# Editing a nanobody against a MarR family regulator

The target was a bacterial DNA-binding transcriptional regulator of the MarR family.

Target sequence: MTVVLYSTILYSMEVEEIKTYGGFLISQIKQLQGRAFEKMLKESGIDAFNGAQGRILYVLWERESLTISEIGHLTSLAKTTLTGMLDRMEESGLVERTADKKNRRQVIISITDKARRYKEEYDSVSERMNELFYKGFKKEEVDVFEDMLRHIIGNLEE

Starting nanobody, numbered sequentially along the chain: QVQLVESGGGLVQAGGSLRLSCAASGLTPLVRAMGWFRQAPGKEREFVAAISWNGKTNYADSVKGRFTISRDNSKNTQYLQMNSLKPEDTAVYYCAAAWYYRFSSVDEVDYWGQGTQVTVSS

Predicted complex (target, then binder):
């Protein structure tokens, strides 16, 4: 009786709902960071793509061609959203589609020379964004924060 | 650019222990998992252990119960604690990183370290 009651109380204290705001805060950060980044892109004279399209280009700058499935994995974008974005990027001359020679059911997305030329300017804007984003943090704090974010991403991808 | 630098290799007697470290720099948000492979002379590089960003681990059958992979809280460093070492554990050990959540084969690795020699004497 006493042991069971004590365990129930301890379990209730351990699993008592802890109000957390991480999801809401991440949503606010995404909106605020997105607006600031769009402004910085415009200030740098980049009108060829918006911040969301820049995320896709970031992945393609790391590896010049990828399947739509691979891009979806790397960006965490739903296939329908990604397909619509890629259509617009192709119309703007940023990417090209070709059939995968190994698997004709898959489409290869490749970066164009036009998009490739924006990499240095994009990196400069990204660095400026990071200076604002992490203003007032020490390197050790940034490292811990990003490790925690990667952990959460891993939980959500499982 | 992603750089993976191994350390902690060396000579150890059978039954002994060794701890390998892999310091990573330039990790992009694209990396989802890190781990270890090994290659003995005349053999193919084989999977040893992996850890994903959410802390999930997987091990080759030959090392289960003897080896433990972990990540440091101070970050960008992973460790392979190798206990109860056997002469057949002698190999060059490679740090690996991948874009995919888990990996267990060479084809799934996106970045490699330069390797560190582990020699287990009988």
């Amino acid at each position: 009786m006493t042991v069971v009651l004590y365990s129930t109380i301890l379990y209730s204290m351990e699993v008592e709902e802890i109000k957390t705001y991480g999801g809401f805060l991440i949503s606010q950060i995404k909106q605020l960071q997105g607006r600031a980044f769009e402004k910085m892109l415009k200030e740098s004279g980049i009108d060829a793509f918006n911040g969301a399209q820049g995320r896709i280009l970031y992945v393609l700058w790391e590896r010049e061609s990828l399947t739509i499935s691979e891009i979806g994995h790397l960006t965490s974008l739903a296939k329908t959203t990604l397909t619509g974005m890629l259509d617009r990027m192709e119309e703007s001359g940023l990417v090209e589609r070709t059939a995968d020679k190994k698997n004709r059911r898959q489409v290869i997305i490749s970066i164009t020379d036009k998009a490739r030329r924006y990499k240095e300017e994009y990196d400069s804007v990204s660095e400026r964004m990071n200076e604002l984003f992490y203003k007032g943090f020490k390197k050790e704090e940034v490292d811990v924060f990003e490790d925690m974010l990667r952990h959460i991403i891993g939980n959500l991808e499982e | 650019q992603v750089q993976l630098v191994e350390s902690g290799g060396g000579l150890v007697q059978a039954g002994g222990s060794l701890r390998l470290s892999c310091a990573a720099s330039g990790l992009t948000p694209l990396v989802r998992a890190m781990g270890w492979f090994r290659q003995a002379p005349g053999k193919e590089r084989e999977f040893v252990a992996a850890i994903s960003w959410n802390g999930k681990t997987n091990y080759a059958d030959s090392v289960k119960g003897r080896f433990t992979i972990s990540r440091d809280n101070s970050k960008n460093t992973q460790y392979l604690q190798m206990n109860s070492l056997k002469p057949e554990d002698t190999a060059v050990y490679y740090c690996a990183a991948a874009w995919y959540y888990r990996f267990s084969s060479v084809d799934e690795v996106d970045y490699w370290g330069q390797g560190t020699q582990v020699t287990v004497s009988s």

All structures and effects below were computed predictions, and none was confirmed by experiment.

## Lysine in place of Pro29, serine in place of Tyr111

The binder's Pro29, in CDR1, rested against target Tyr58, while Tyr111, in CDR3, grazed target Glu62. As a result of these edits, predicted affinity fell. The mutant could not be placed reliably on the target, so no contacts explained the loss, and the starting design was kept.

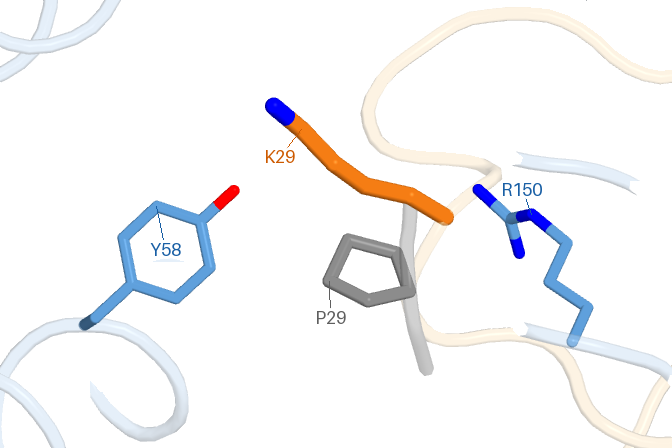
Lysine in place of Pro29 with target Tyr58 and Arg150, showing the old side chain in gray, the new one in orange and target residues in blue. Throughout, dashed lines are the polar contacts of just the one model drawn; the text goes by what most predictions agree on, which may be fewer bonds.

## Valine in place of Leu30, histidine in place of Asn54

Leu30, in CDR1, lay against target Tyr58, Val59 and Glu62. Asn54, in CDR2, touched target Gly154 and hydrogen-bonded to Glu158. When the edits were modeled, the complex was destabilized relative to the start. Its geometry was uncertain. Valine may have been too short or histidine too bulky, but neither was tested alone.

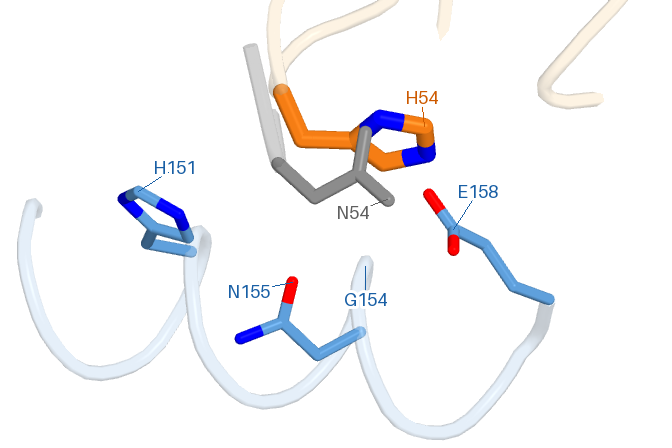
Histidine in place of Asn54, with target His151, Gly154, Asn155 and Glu158.

## Leucine in place of Met34, isoleucine in place of Tyr101

Met34, in CDR1, had no consistent contact with the target, while Tyr101, in CDR3, covered target Gly154 and Glu158. The resulting mutant was predicted to be a tighter binder than the starting design.

Leu34 also stayed out of the interface. Ile101 met target Gly154 and Glu157, and the binder's Arg32 gained contact with target Ile153. A smaller residue at 101 may have let the loops settle closer to this helix, though an indirect effect of Leu34 was also possible. Both edits were carried forward.

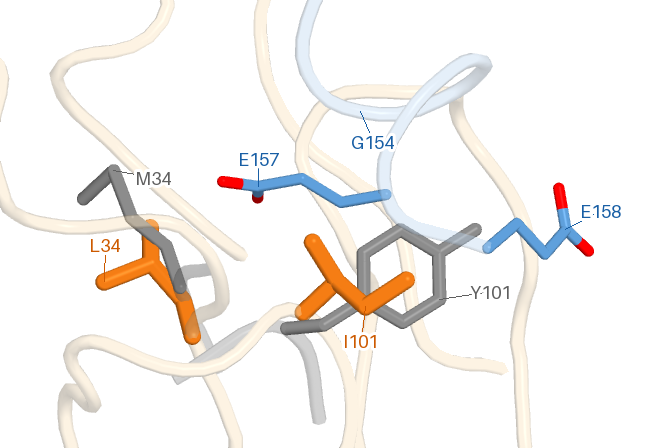
Isoleucine in place of Tyr101 and leucine in place of Met34, with target Gly154, Glu157 and Glu158.

## Asparagine in place of Lys56, threonine in place of Tyr100

Lys56, in CDR2, formed a salt bridge with target Glu158, and Tyr100, in CDR3, leaned on target His73. Against the best design so far, this pair was an affinity-reducing change in the predictions.

Asn56 offered Glu158 only a hydrogen bond, and Thr100 scarcely reached His73. Hydrogen bonds from the binder's Trp99 to target His73 and from its Tyr111 to target Glu62 also disappeared. Losing the charge pair, the aromatic surface or both probably loosened the fit, and neither edit was kept.

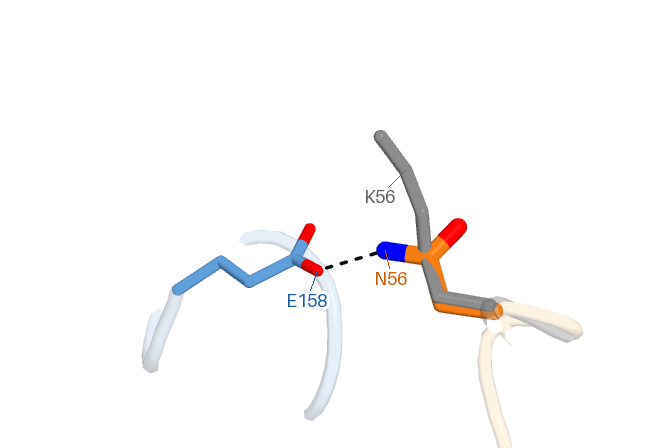
Asparagine in place of Lys56, with target Glu158.

## Phenylalanine in place of Leu30, tyrosine in place of Arg32

In the best design so far, Leu30 touched target Glu62. Its CDR1 neighbor Arg32 lay along target Ile153 and formed a salt bridge with Glu157. With these edits, predicted affinity declined. No dependable binding arrangement emerged. Two rings may have crowded the loop, and tyrosine could not supply arginine's charge. The mutant was set aside.

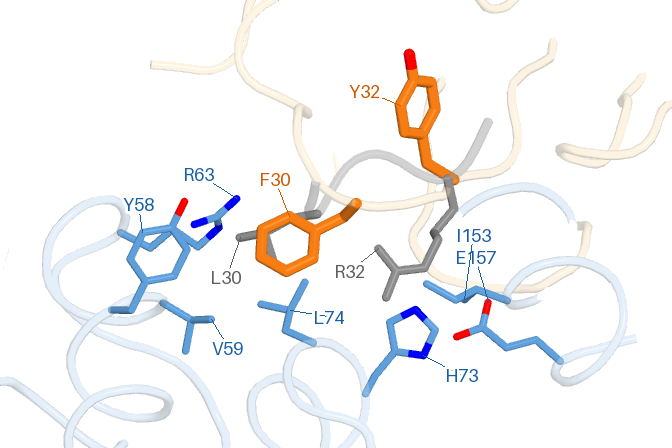
Phenylalanine in place of Leu30 and tyrosine in place of Arg32, with target residues including Tyr58, Val59, Ile153 and Glu157.

## Tyrosine in place of Asn54, glutamine in place of Arg102

Asn54 now sat against target His151 and Gly154 and hydrogen-bonded to Asn155 and Glu158. Arg102, in CDR3, only brushed target Glu158. When this pair was modeled, the complex was greatly destabilized, and the edits were dropped.

The binder's position was unresolved. Both mutants with a ring at 54 had fared worse, suggesting a site suited to a small polar residue, although each carried a second edit.

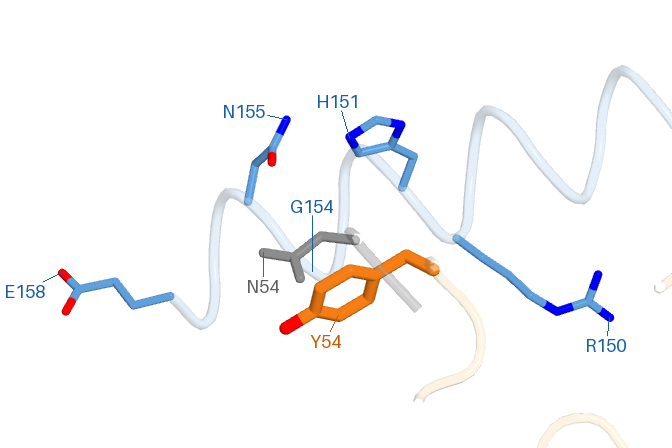
Tyrosine in place of Asn54, with target Arg150, His151, Gly154, Asn155 and Glu158.

## Glutamate in place of Arg102, phenylalanine in place of Tyr111

Within CDR3, Arg102 made marginal contact with target Glu158, and Tyr111 hydrogen-bonded to target Glu62. The resulting binder was predicted to be looser than the best design so far and was not kept.

There was no trustworthy structure to inspect. Glutamate may have been repelled by the acidic end of the target helix, and phenylalanine lacked the hydroxyl that probably bonded to Glu62.

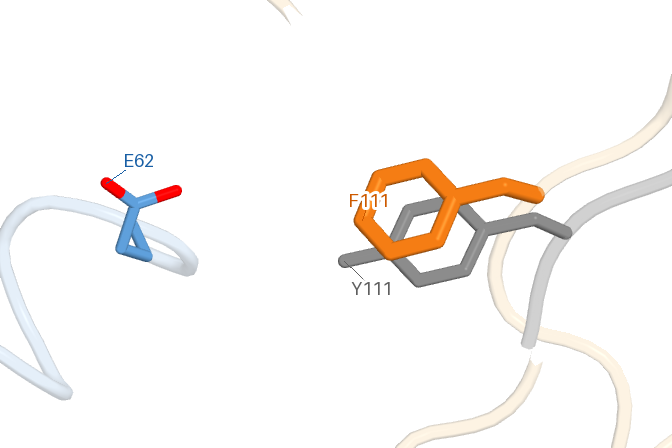
Phenylalanine in place of Tyr111, with target Glu62.

## Phenylalanine in place of Pro29, glutamine in place of Ile101

Pro29 contacted target Tyr58, and Ile101 contacted target Gly154 and Glu157. Together, the edits were computed to be about neutral for affinity, so the best design so far stood.

Phe29 still met Tyr58, and Gln101 hydrogen-bonded to the backbone of Gly154. The binder's Gln1 and Leu27 picked up target Glu62, but its Asp110 lost a salt bridge to target Arg63, and packing shifted around target His151 and Ile153. Gains and losses appeared to cancel.

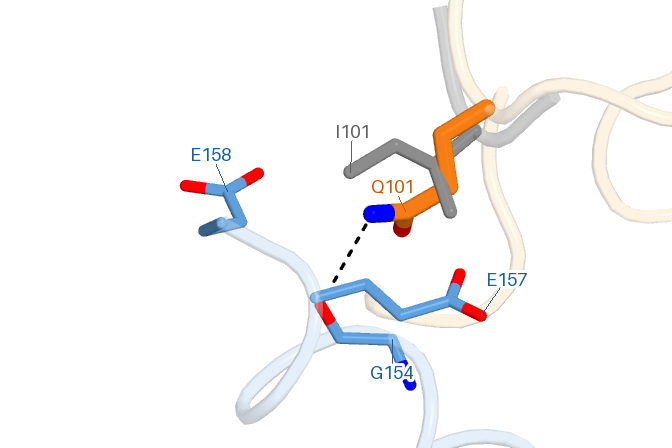
Glutamine in place of Ile101, with target Gly154, Glu157 and Glu158.

## Tryptophan in place of Arg32

Arg32 lay against target Ile153 and paired its charge with Glu157. As a result of this single edit, much of the predicted affinity was lost. The mutant found no well-defined position on the target. A rigid, neutral ring was probably a poor substitute for a flexible side chain ending in a positive charge, and arginine stayed.

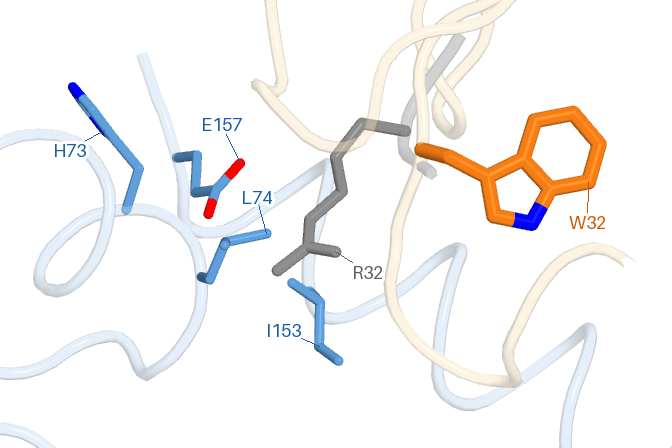
Tryptophan in place of Arg32, with target His73, Leu74, Ile153 and Glu157.

## Glutamine in place of Ile101

Ile101 presented a nonpolar side chain to target Gly154 and Glu157. When glutamine was modeled there alone, the complex was stabilized, giving a new best design so far.

Gln101 hydrogen-bonded to Glu157. Elsewhere, the backbones of the binder's Leu27 and Val31 gained hydrogen bonds to target Arg150, and its Trp53 gained one to target Asp147. An amide seemed to suit this polar helix face better than a hydrocarbon. By comparison, Phe29 had probably offset that benefit in the earlier pair.

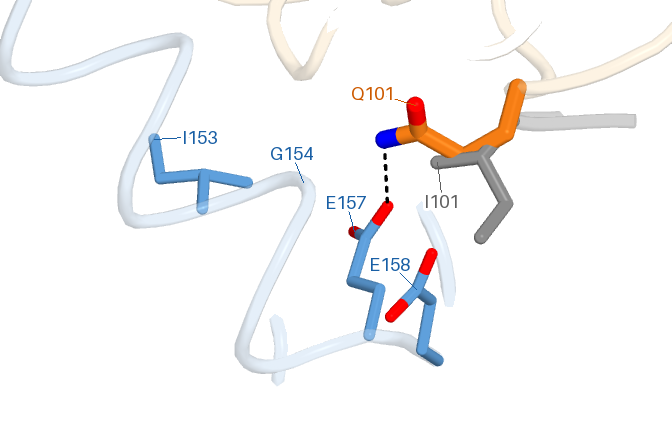
Glutamine in place of Ile101, with target Ile153, Gly154, Glu157 and Glu158.

## Alanine in place of Val31, isoleucine in place of Arg32

In CDR1, Val31 bonded through its backbone to target Arg150, while Arg32 still engaged target Ile153 and Glu157. This mutant was predicted to bind far more loosely than the best design so far and was discarded.

Its placement was too uncertain to assign contacts. Alanine could in principle keep a backbone bond, so the missing arginine was the likelier cause, in line with the single edit at 32.

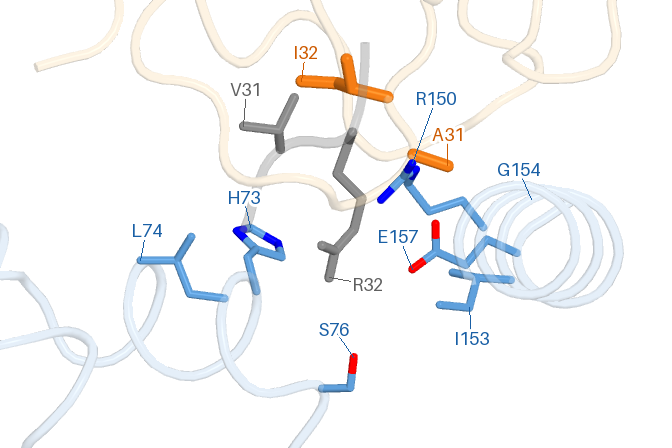
Isoleucine in place of Arg32 and alanine in place of Val31, with target residues including His73, Arg150, Ile153 and Glu157.

## Leucine in place of Arg32, glutamine in place of Lys56

Arg32 held its salt bridge to target Glu157 beside Ile153, whereas Lys56 now only skimmed target Glu158. The pair was a strongly affinity-reducing change in the model and was not adopted.

Leu32 kept the Ile153 contact without the salt bridge, and Gln56 hydrogen-bonded to Glu158. Backbone hydrogen bonds from the binder's Leu27 to target Arg150 and from its Trp99 to target His73 vanished. Nonpolar contact at 32 apparently could not replace the charge, though Gln56 may have contributed.

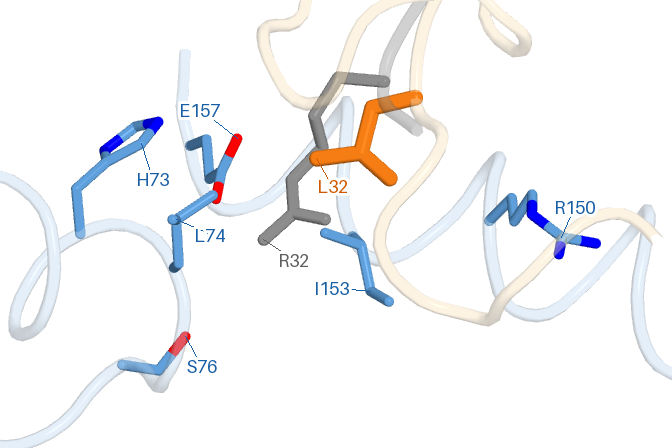
Leucine in place of Arg32, with target residues including His73, Arg150, Ile153 and Glu157.

## Lysine in place of Leu30, tyrosine in place of Trp53

Leu30 sat among target Tyr58, Glu62 and Leu74. Trp53, in CDR2, lay against target Asp147 and Arg150 and hydrogen-bonded to the former. As a result of these edits, predicted affinity rose, and both were carried forward.

Lys30 ran along target Val59 and Leu74 and formed a salt bridge with Glu62. Tyr53 retained the Arg150 contact, and the binder's Arg32 now touched target His73 and hydrogen-bonded to its backbone. Lysine plausibly matched a nonpolar patch bordered by an acid, but its contribution could not be separated from that of Tyr53.

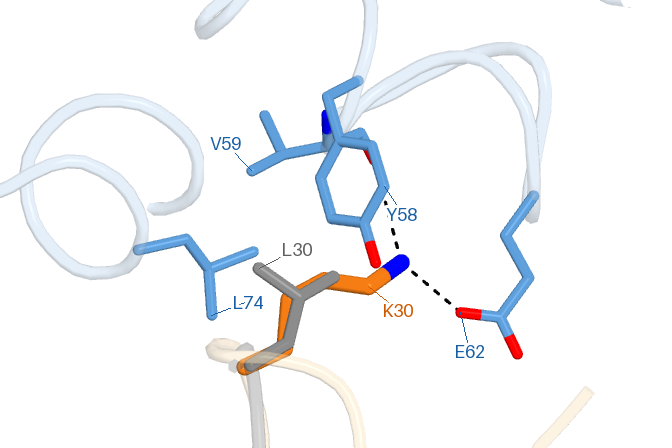
Lysine in place of Leu30, with target Tyr58, Val59, Glu62 and Leu74.

## Asparagine in place of Trp99, serine in place of Tyr100

In CDR3, Trp99 spanned target Arg63, Leu66 and Leu74 and made a backbone hydrogen bond to His73, on which the binder's Tyr100 rested. When the edits were modeled, the complex was severely destabilized, so both rings stayed.

Neither new residue maintained contact with the target. The binder's Pro29 also lost target Tyr58, and its Lys30 lost target Val59 and the Glu62 salt bridge, although its Tyr53 reached target Asp147. One or both rings probably anchored this side of the interface, helping to position CDR1.

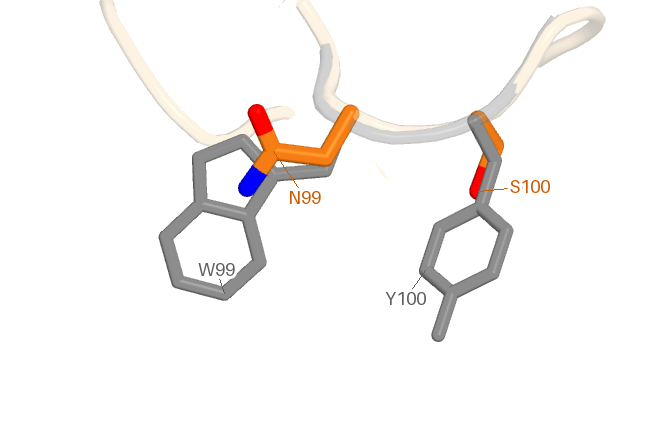
Asparagine in place of Trp99 and serine in place of Tyr100, with the previous binder superimposed on the new pose.

## Glutamate in place of Leu27, tryptophan in place of Pro29

In CDR1, Leu27 bonded through its backbone to target Arg150, and Pro29 rested on target Tyr58. This pair was predicted to be a strongly affinity-reducing change, leaving the best design so far in place.

Glu27 ended up beside the like charge of target Glu62, while Trp29 covered target Tyr58 and Val59. The binder's Thr28 and Val31 lost their backbone bonds to Arg150, though Thr28 and the binder's Asn76 made other hydrogen bonds to it. Charge repulsion and a reshaped loop were both plausible causes.

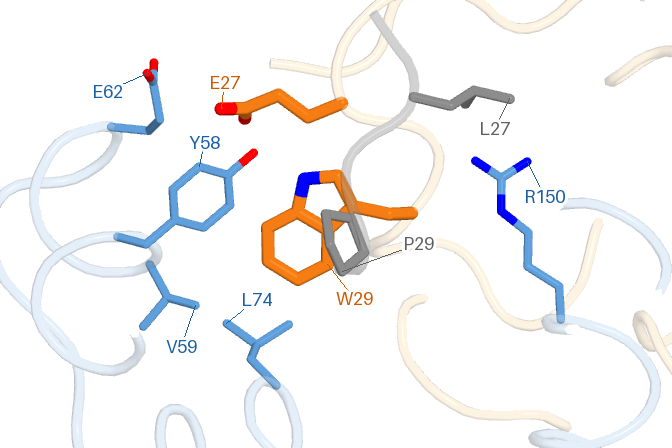
Tryptophan in place of Pro29 and glutamate in place of Leu27, with target Tyr58, Val59, Glu62, Leu74 and Arg150.

## The final design

The best design overall carried lysine in place of Leu30, leucine in place of Met34, tyrosine in place of Trp53 and glutamine in place of Tyr101. It was predicted to bind far better than the start, through a confidently modeled interface.

Final sequence: QVQLVESGGGLVQAGGSLRLSCAASGLTPKVRALGWFRQAPGKEREFVAAISYNGKTNYADSVKGRFTISRDNSKNTQYLQMNSLKPEDTAVYYCAAAWYQRFSSVDEVDYWGQGTQVTVSS

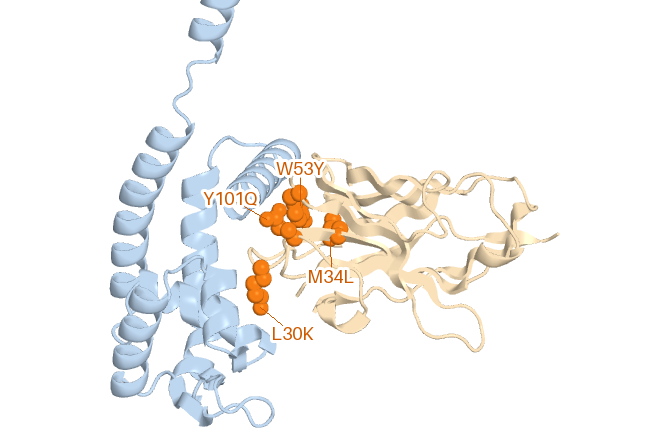
The final complex, with the target in pale blue, the binder in pale orange and side chains that differ from the start as orange spheres.

## What the predictions favored

The predictions favored long, positive binder side chains facing the target's glutamates: Arg32 at Glu157, Lys30 at Glu62 and Lys56 at Glu158. The evidence was strongest for Arg32, since every mutant lacking it fared worse, including a single edit.

Around target Gly154, they favored hydrogen-bonding amides. The binder's Asn54 bonded to target Asn155 and Glu158, and its Gln101, the only edit shown to help alone, bonded to the Gly154 backbone in the final complex. Aromatic binder residues supplied broad contact, with Trp99 and Tyr100 near target His73 and Leu74, and Tyr53 on target Arg150. The CDR1 backbone at 27, 28 and 31 also held Arg150, perhaps helped by the rigidity of Pro29.

Above all, the predictions argued against replacing Arg32 with a neutral residue. On the weaker evidence of paired edits, they also disfavored shrinking 99 and 100 together, rings at 54, large residues at 29, replacing Tyr111, and adding glutamate near the target's own acids.